# Reading a minibinder interface, one mutant at a time

A serine on a loop of the target offers a hydroxyl group that can both donate and accept hydrogen bonds. It borders a patch of hydrophobic side chains on a bacterial protein, the prolyl 3,4-dihydroxylase TPA1/OFD1 N-terminal domain-containing protein. Our 63-residue minibinder meets this site mainly through its second and third helices. All structures and binding effects here are computed rather than measured, and they may be mistaken.

Target sequence: MILPDFSRTVNRSDPFPNFRSQDVIDRELADAMLDWLDEEAPWKLRIADFYEQHEFSLSDRPGPGILGAFTSGPFVKAVGSELSRRFAAPSLALVDVTVHRLVEGQTIKVHNDEIGEEETHRLLLQVNRGWRAEQGGLLMLFAGDDSASLTDVVMPSHRSAFAFEISQQSYHAVSTVRTGARDTIVYTFRKTG

Starting binder: MKYEDLTEEQKEQFKEIIRKNGGNSSLMFKKGWKLFKKLDKKPPKDPAQEFHDVMAALIKEVN

Here is the predicted structure of the unmutated complex.
């Protein structure tokens, strides 16, 4: 049974509640996912007001073999339980597992993801073998909706995760990708009650 | 403030931060941002993006 490993996790509260984890999945699984994303994944280009990216639903189109683990019941439950525990959210239901790819020139401008009660918690799992800071695509965290309020920069390192509560204050952006393809598996949950 | 606006002395200040802190990206970027704000007398509309572009270019030069 393949499960995420949150033993290397750090909690943060600034600029908004978040945690970040290293080595969440083993290298074999992460590398296999990246290879599939490069070769066969059913990417759809999405262009919106504040971003452009390639994406698809992994829940709808899971990968073959061991890649099915990313949307398996046990794996999804483990992600949801970690979010529930670290943010004190008593019950979370999966909305979707999506994959997002940014390539050269693509960026996500400052936003907070707040669209009402339908999406309340996210975990971003990165599959970016050998990502270097000069490639761009860095997760930028802000104290407000003003770019000058930059508080922290988080590398989208291979096998790392970043998780947060979606709120009016959860401002973040992804800096322009300068080279390579930046891949994120996005687990979106909502509070149930 | 863009990369081409930097003097050689200012570029070296950033490069020292990168060399000293390259093994800890969070600290490197936090120290870089503090320096960027100090030098950037009139921030543009998107200072975080301009900061990132400066750092990416200088990290490439160090490496």
């Amino acid at each position: 049974m393949i499960l995420p490993d949150f033993s290397r996790t750090v909690n943060r509260s600034d600029p908004f509640p978040n945690f970040r984890s290293q080595d969440v999945i083993d290298r074999e699984l992460a590398d296999a996912m990246l290879d599939w994303l490069d070769e066969e994944a059913p990417w759809k280009l999405r262009i919106a007001d504040f971003y452009e990216q390639h994406e698809f639903s992994l829940s709808d189109r899971p990968g073959p073999g061991i890649l099915g683990a990313f949307t398996s019941g046990p794996f999804v439950k483990a992600v949801g339980s970690e979010l529930s525990r670290r943010f004190a959210a008593p019950s979370l239901a999966l909305v979707d597992v999506t994959v997002h790819r940014l390539v050269e020139g693509q960026t996500i401008k400052v936003h907070n993801d707040e669209i009402g009660e339908e999406e309340t918690h996210r975990l971003l799992l990165q599959v970016n073998r050998g990502w270097r800071a000069e490639q761009g695509g860095l997760l930028m965290l802000f104290a407000g909706d003003d770019s000058a309020s930059l508080t922290d920069v988080v590398m989208p390192s291979h096998r790392s995760a970043f998780a947060f509560e979606i709120s009016q204050q959860s401002y973040h952006a992804v800096s322009t990708v300068r080279t390579g393809a930046r891949d994120t598996i996005v687990y979106t949950f909502r509070k149930t009650g | 403030m863009k990369y081409e606006d930097l003097t050689e002395e200012q570029k070296e200040q950033f490069k020292e931060i990168i060399r000293k802190n390259g093994g800890n990206s969070s600290l490197m970027f936090k120290k870089g941002w503090k320096l960027f704000k100090k030098l950037d007398k009139k921030p543009p509309k998107d200072p975080a993006q301009e900061f990132h572009d400066v750092m990416a270019a200088l990290i490439k030069e160090v490496n």

Every mutation is in the binder. Each mutant is built on the best design so far, called the incumbent, and compared with it.

## Mutant 1

We begin with S to M at position 25, A to L at position 48 and N to G at position 63. S25 rests on target M155, and N63 grazes target R132 and E134. A48 nestles among target M140, F142, S147 and L150, with a backbone hydrogen bond to S147.

The predicted effect on binding is a large reduction, so the starting design stays. No reliable pose emerges. Leucine may be too big for the space around A48, but the three mutations cannot be judged separately.

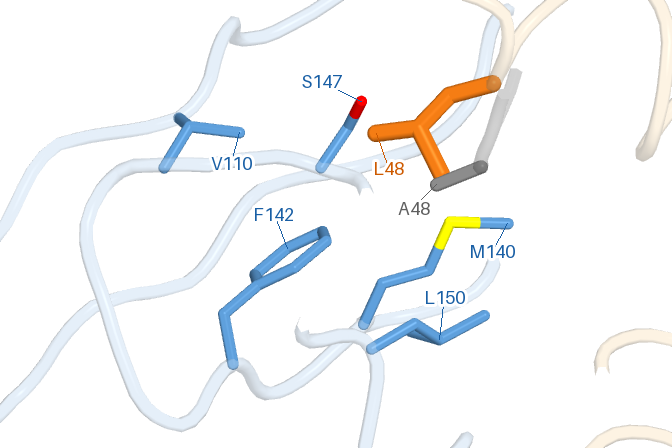
A to L at position 48, with the old side chain in gray, the new one in orange and target V110, M140, F142, S147 and L150 in blue. Only one of the repeated predictions is pictured each time, with dashes for its possible hydrogen bonds; the description keeps to bonds found in a majority of the models.

## Mutant 2

Next comes W to F at position 33, in helix 2. W33 lies against target A148 and L150 and hydrogen-bonds to the backbone of L150.

This mutation is predicted to disfavor binding and is dropped. F33 keeps only the L150 contact, and binder A48, A56 and I59 also lose some packing. Phenylalanine is smaller and lacks tryptophan's ring NH, which probably loosens the hold on this edge of the site.

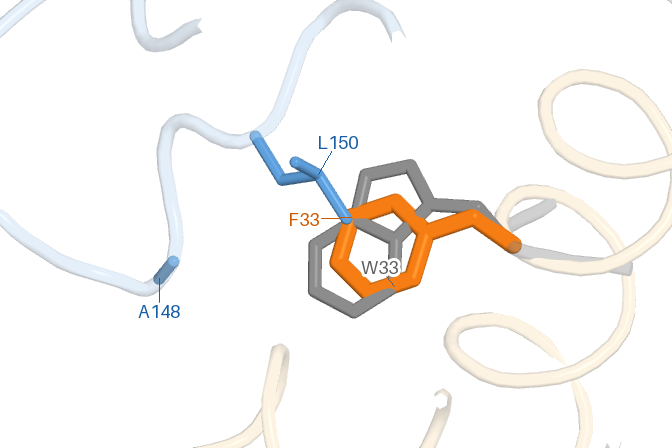
W to F at position 33, beside target A148 and L150.

## Mutant 3

The mutation is P to S at position 47, where the proline begins helix 3 and leans on target S147 and A148.

The mutant is expected to bind more avidly and becomes the incumbent. S47 hydrogen-bonds to target S147 through both backbone and side chain. Nearby contacts shift: binder D46 loses its bond to S147, Q49 gains target S175, and H52 takes over target M140 from A48. The gain plausibly comes from serine's hydrogen bonds, since proline has neither a hydroxyl nor a backbone NH.

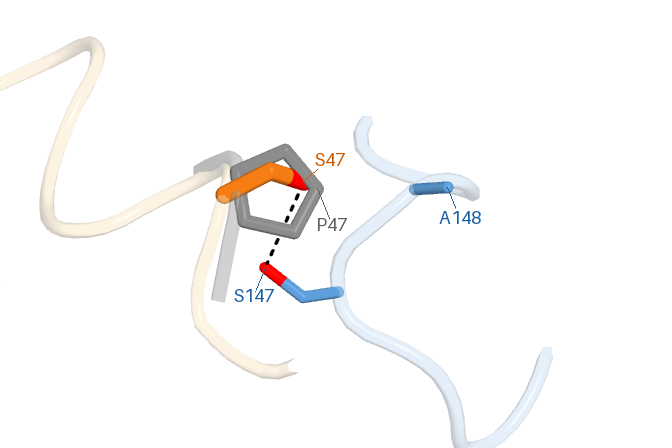
P to S at position 47, beside target S147 and A148.

## Mutant 4

Now consider Q to E at position 49, in helix 3. Q49 touches target S175 and hydrogen-bonds to the side chain and backbone of target T176.

With this mutation, the modelled complex is much weaker, and Q49 stays. E49 keeps the bonds to T176 but loses the packing against S175, while binder S47 and H52 gain hydrogen bonds. These contacts hardly explain so large a drop. One possibility is that the site needs a neutral amide, because a carboxylate cannot donate hydrogen bonds and is costly to remove from water.

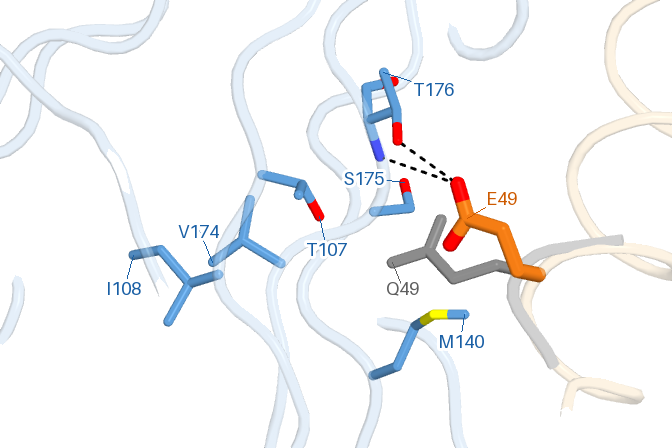
Q to E at position 49, among target T107, V174, S175 and T176.

## Mutant 5

This mutant combines A to V at position 48, I to N at position 59 and N to K at position 63. A48 sits against target F142, S147 and L150. I59 rests on target E134, which N63 only brushes.

The binder ends up with far worse predicted binding, and none of the mutations is kept. It cannot be placed on the target with confidence. Crowding at position 48 would agree with mutant 1, although losing the hydrophobic I59 could also matter.

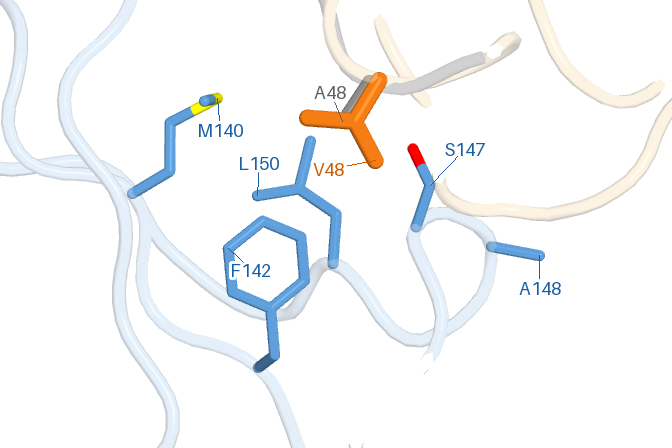
A to V at position 48, laid onto the earlier design's pose near target M140, F142, S147 and L150.

## Mutant 6

Here we have F to Y at position 51, I to T at position 59 and N to I at position 63. F51, in helix 3, contacts target L150, while I59 and, faintly, N63 contact target E134.

Against the incumbent, the computed effect is a steep loss of binding, so the set is discarded. There is no dependable pose to inspect. Tyrosine may push a hydroxyl into a nonpolar contact, and threonine suits a helix less well than isoleucine, but neither effect is isolated.

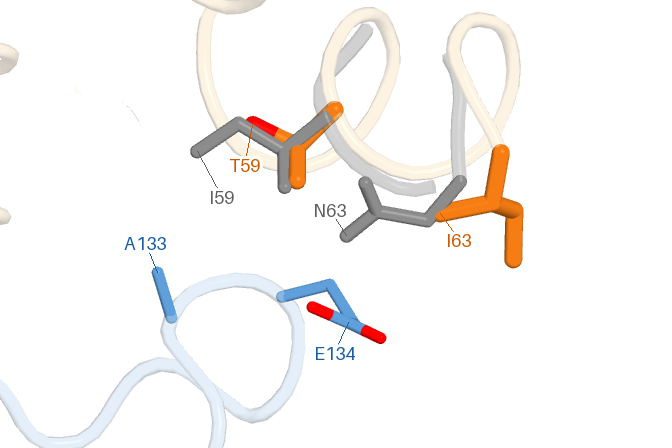
I to T at position 59 and N to I at position 63, near target A133 and E134.

## Mutant 7

K to L at position 30 and D to F at position 46 accompany F to Y at position 51. K30, in helix 2, forms a salt bridge with target D152. The loop residue D46 skims target S147, and F51 meets target L150.

Together these mutations strongly disfavor binding in the prediction, and the incumbent stands. The bound arrangement is uncertain, but leucine cannot form the salt bridge. Y51 is shared with mutant 6, which makes it a suspect without proving it responsible.

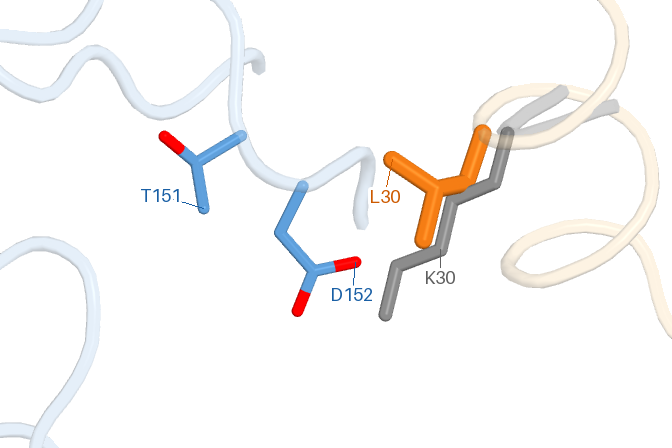
K to L at position 30, beside target T151 and D152.

## Mutant 8

Take A to K at position 56, where the alanine in helix 3 fits against target E134 and R178.

This mutant is expected to bind far less avidly, so A56 remains. No convincing complex is found. Although lysine could in principle pair with E134, its long chain probably crowds the interface and brings a positive charge close to R178.

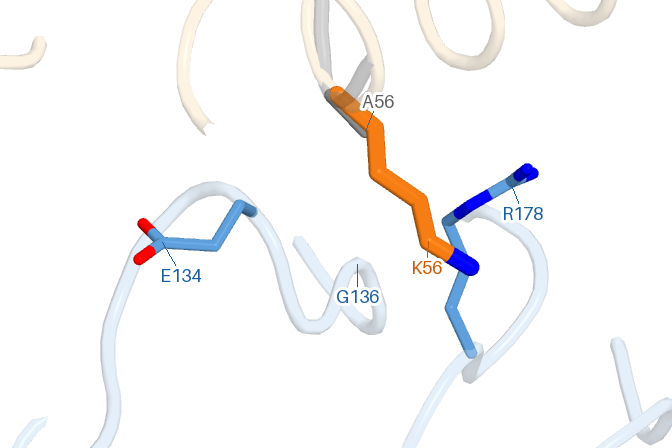
A to K at position 56, laid onto the earlier design's pose near target E134, G136 and R178.

## Mutant 9

The next mutation is S to D at position 47. The serine hydrogen-bonds to target S147 through its backbone and its hydroxyl.

When aspartate is introduced, the predicted complex is much weaker, and serine is retained. Without a trustworthy pose, the cause is uncertain. A carboxylate directly after binder D46 may be hard to accommodate against the target loop.

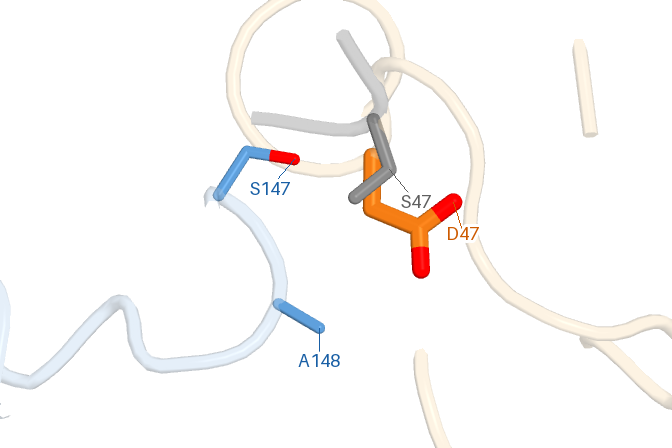
S to D at position 47, beside target S147 and A148.

## Mutant 10

In helix 2 we have S to T at position 25. The serine lies against target M155.

The binder is predicted to end up binding far better, making this the incumbent. T25 still touches M155 and gains no new partner, so the contacts do not explain the size of the gain. Threonine's extra methyl group may fit more snugly against the methionine while the side chain stays compact.

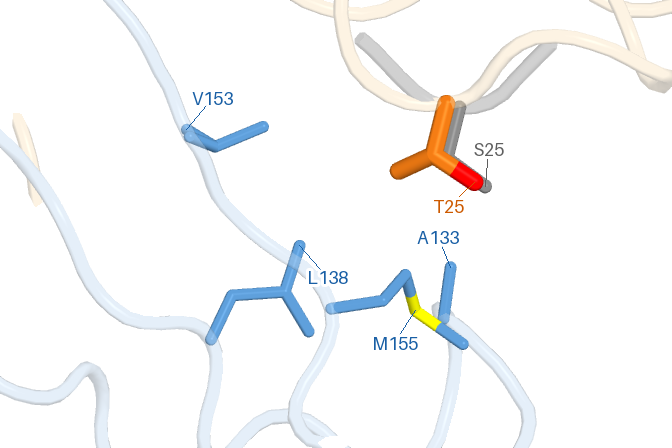
S to T at position 25, with target A133, L138, V153 and M155.

## Mutant 11

This mutant carries W to F at position 33, K to D at position 45 and H to M at position 52. W33 contacts target A148 and L150, bonding to the latter's backbone. K45, in a loop, scarcely reaches target S147, and H52 covers target L138, M140, V153 and S175.

The predicted effect on binding is an improvement, and all three mutations are carried forward. F33 keeps the packing without the hydrogen bond, the backbone of D45 bonds to S147, and M52 meets the same partners as histidine. Binder A56 gains contact with target R178, and N63 bonds to target E134. Binder S47 loses its side-chain bond to S147, and D53 its salt bridge to R178.

Flexible, nonpolar methionine may suit this largely hydrophobic patch. Since F33 alone is unfavorable in mutant 2, its companions may be compensating, but no single mutation can take the credit.

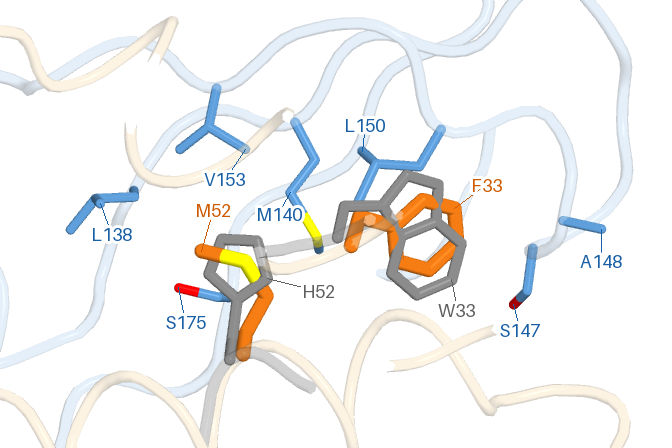
H to M at position 52 and W to F at position 33, with target L138, M140, A148, L150, V153 and S175.

## Mutant 12

Now comes F to L at position 33, where the ring rests on target A148 and L150.

The mutation has a roughly neutral influence on predicted binding, and F33 stays. L33 touches only L150, but binder K37 now bonds to the backbone of A148, and A48 reaches L150. Those contacts may offset the smaller side chain, suggesting that an aromatic ring is dispensable in this background.

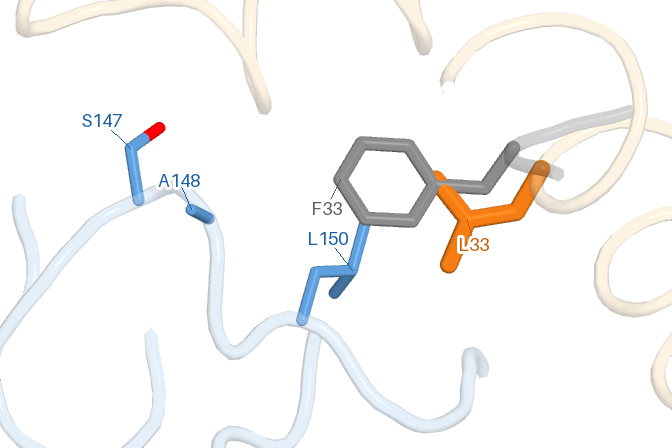
F to L at position 33, near target S147, A148 and L150.

## Mutant 13

Consider S to H at position 47. In the incumbent, S47 bonds to target S147 through its backbone alone.

The mutant is expected to bind much as the incumbent does and is not adopted. H47 preserves the backbone bond, while binder D45 loses its own and A48 gains target L150. A contact made by the main chain can plausibly survive this change of side chain, though mutant 9 warns against assuming that any residue will do.

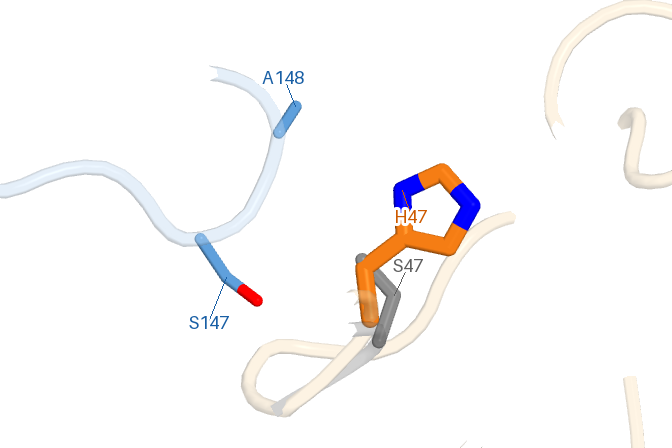
S to H at position 47, beside target S147 and A148.

## Mutant 14

The mutation is D to E at position 53, in helix 3. The aspartate makes only glancing contact with target T176 and R178.

With glutamate in place, the modelled complex is about as tight as before, so D53 remains. The longer side chain forms a salt bridge with R178, but binder Q49 loses a hydrogen bond to T176. The gain and loss may cancel.

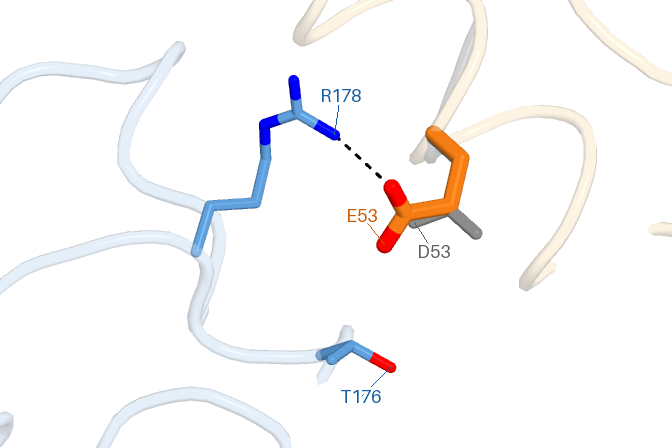
D to E at position 53, near target T176 and R178.

## Mutant 15

S to P at position 47 restores the starting residue, replacing a serine whose backbone bonds to target S147.

The binder ends up with about the same predicted affinity, and S47 stays. Proline leans on target S147 and A148, binder D46 replaces D45 in bonding to S147, and A48 gains target L150. Why is serine preferred in mutant 3 but not here? Its hydroxyl bond is absent from mutant 11 onward, and its advantage may have gone with it.

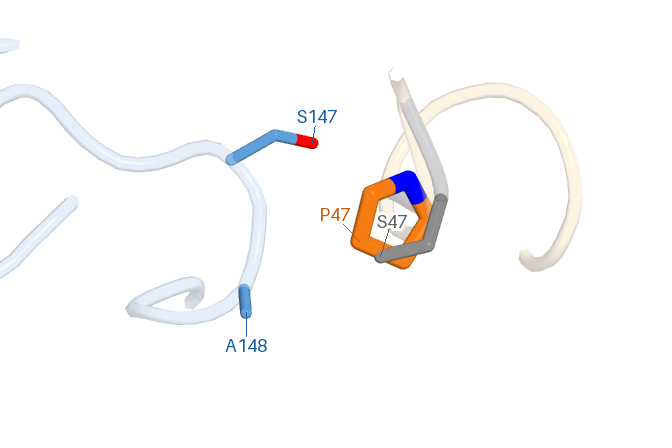
S to P at position 47, beside target S147 and A148.

## Mutant 16

Next is A to G at position 56, where alanine touches target E134 and R178.

The computed effect on binding is about neutral, leaving the incumbent in place. G56 only brushes E134 and binder N63 loses its bond to that residue, while D53 gains a salt bridge with R178. Read alongside mutant 8, this suggests that staying small and uncharged matters more here than the methyl group's packing.

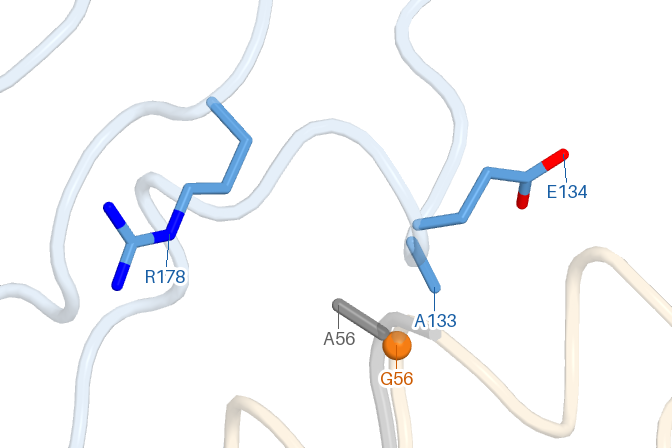
A to G at position 56, near target A133, E134 and R178.

## Mutant 17

K to E at position 60 reverses a charge late in helix 3, where the lysine lies against target E134.

The reversal has essentially no influence on predicted binding and is not kept. E60 still touches E134 and adds a salt bridge with target R178. Competition from water, or the nearby negative charge of E134, may cancel the benefit.

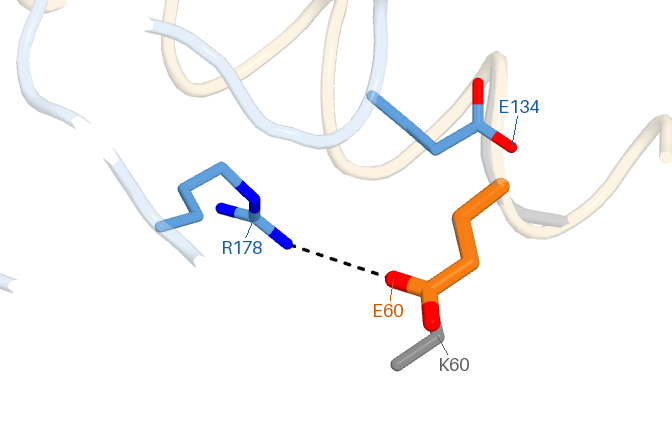
K to E at position 60, near target E134 and R178.

## Mutant 18

This mutant joins S to R at position 26, Q to I at position 49 and F to S at position 51. S26 hydrogen-bonds to target D152, and F51 rests on target L150. Q49 bonds to target T107, V174 and T176 and touches S175.

The mutant is expected to bind far less avidly and is set aside. R26 forms a salt bridge with D152 but approaches the like charge of target R12, and binder K30 loses its D152 contact. I49 trades the polar network for contact with target M140, while S51 finds no steady partner. Any of these changes could contribute, and mutant 4 independently suggests that Q49 is hard to replace.

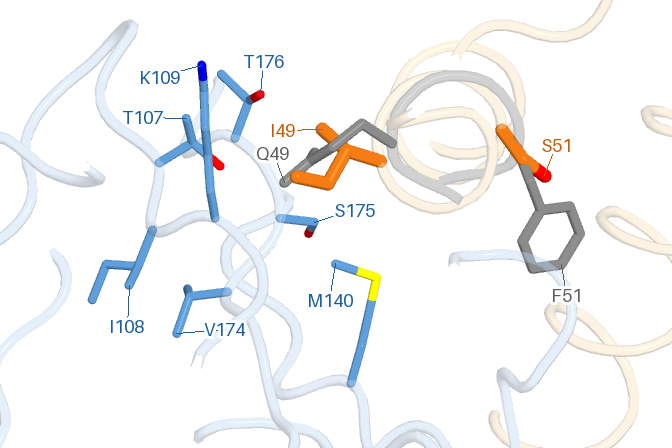
Q to I at position 49 and F to S at position 51, with target T107, M140, V174, S175 and T176.

## What this target wants from a binder

The best design is mutant 11, which is predicted to bind far better than the start and has a confidently modelled interface. It differs from the start in carrying T25, F33, D45, S47 and M52.

Final binder: MKYEDLTEEQKEQFKEIIRKNGGNTSLMFKKGFKLFKKLDKKPPDDSAQEFMDVMAALIKEVN

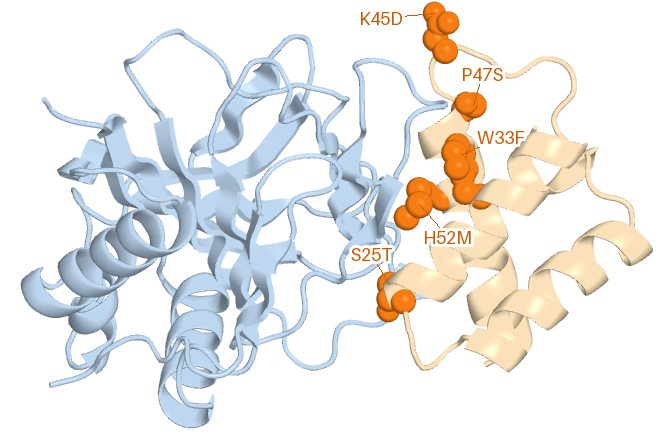
The final complex, with the target in pale blue, the binder in pale orange and side chains that differ from the start as orange spheres.

The predictions favor a hydrophobic center, with binder F29 and M52 over target L138 and V153, and F33 and F51 against target L150. At position 33, leucine serves about as well as phenylalanine, while tryptophan beats phenylalanine in their only direct comparison. At position 25, compact threonine against target M155 gives the clearest single gain.

Around this center, they favor specific polar contacts: the neutral amide of Q49 at target T107 and T176, S26 and K30 at target D152, and backbone bonds from positions 45, 47 and 48 to target S147. In the final background, position 47 accepts serine, histidine or proline. Position 56 is best kept small, as is probably position 48, while I59 supplies packing against target E134.

The predictions argue against glutamate at position 49, aspartate at 47 and lysine at 56. Enlarging A48 or replacing F51 or I59 also looks risky, though that evidence comes only from combined mutations. Extra salt bridges to target R178 bring no predicted gain.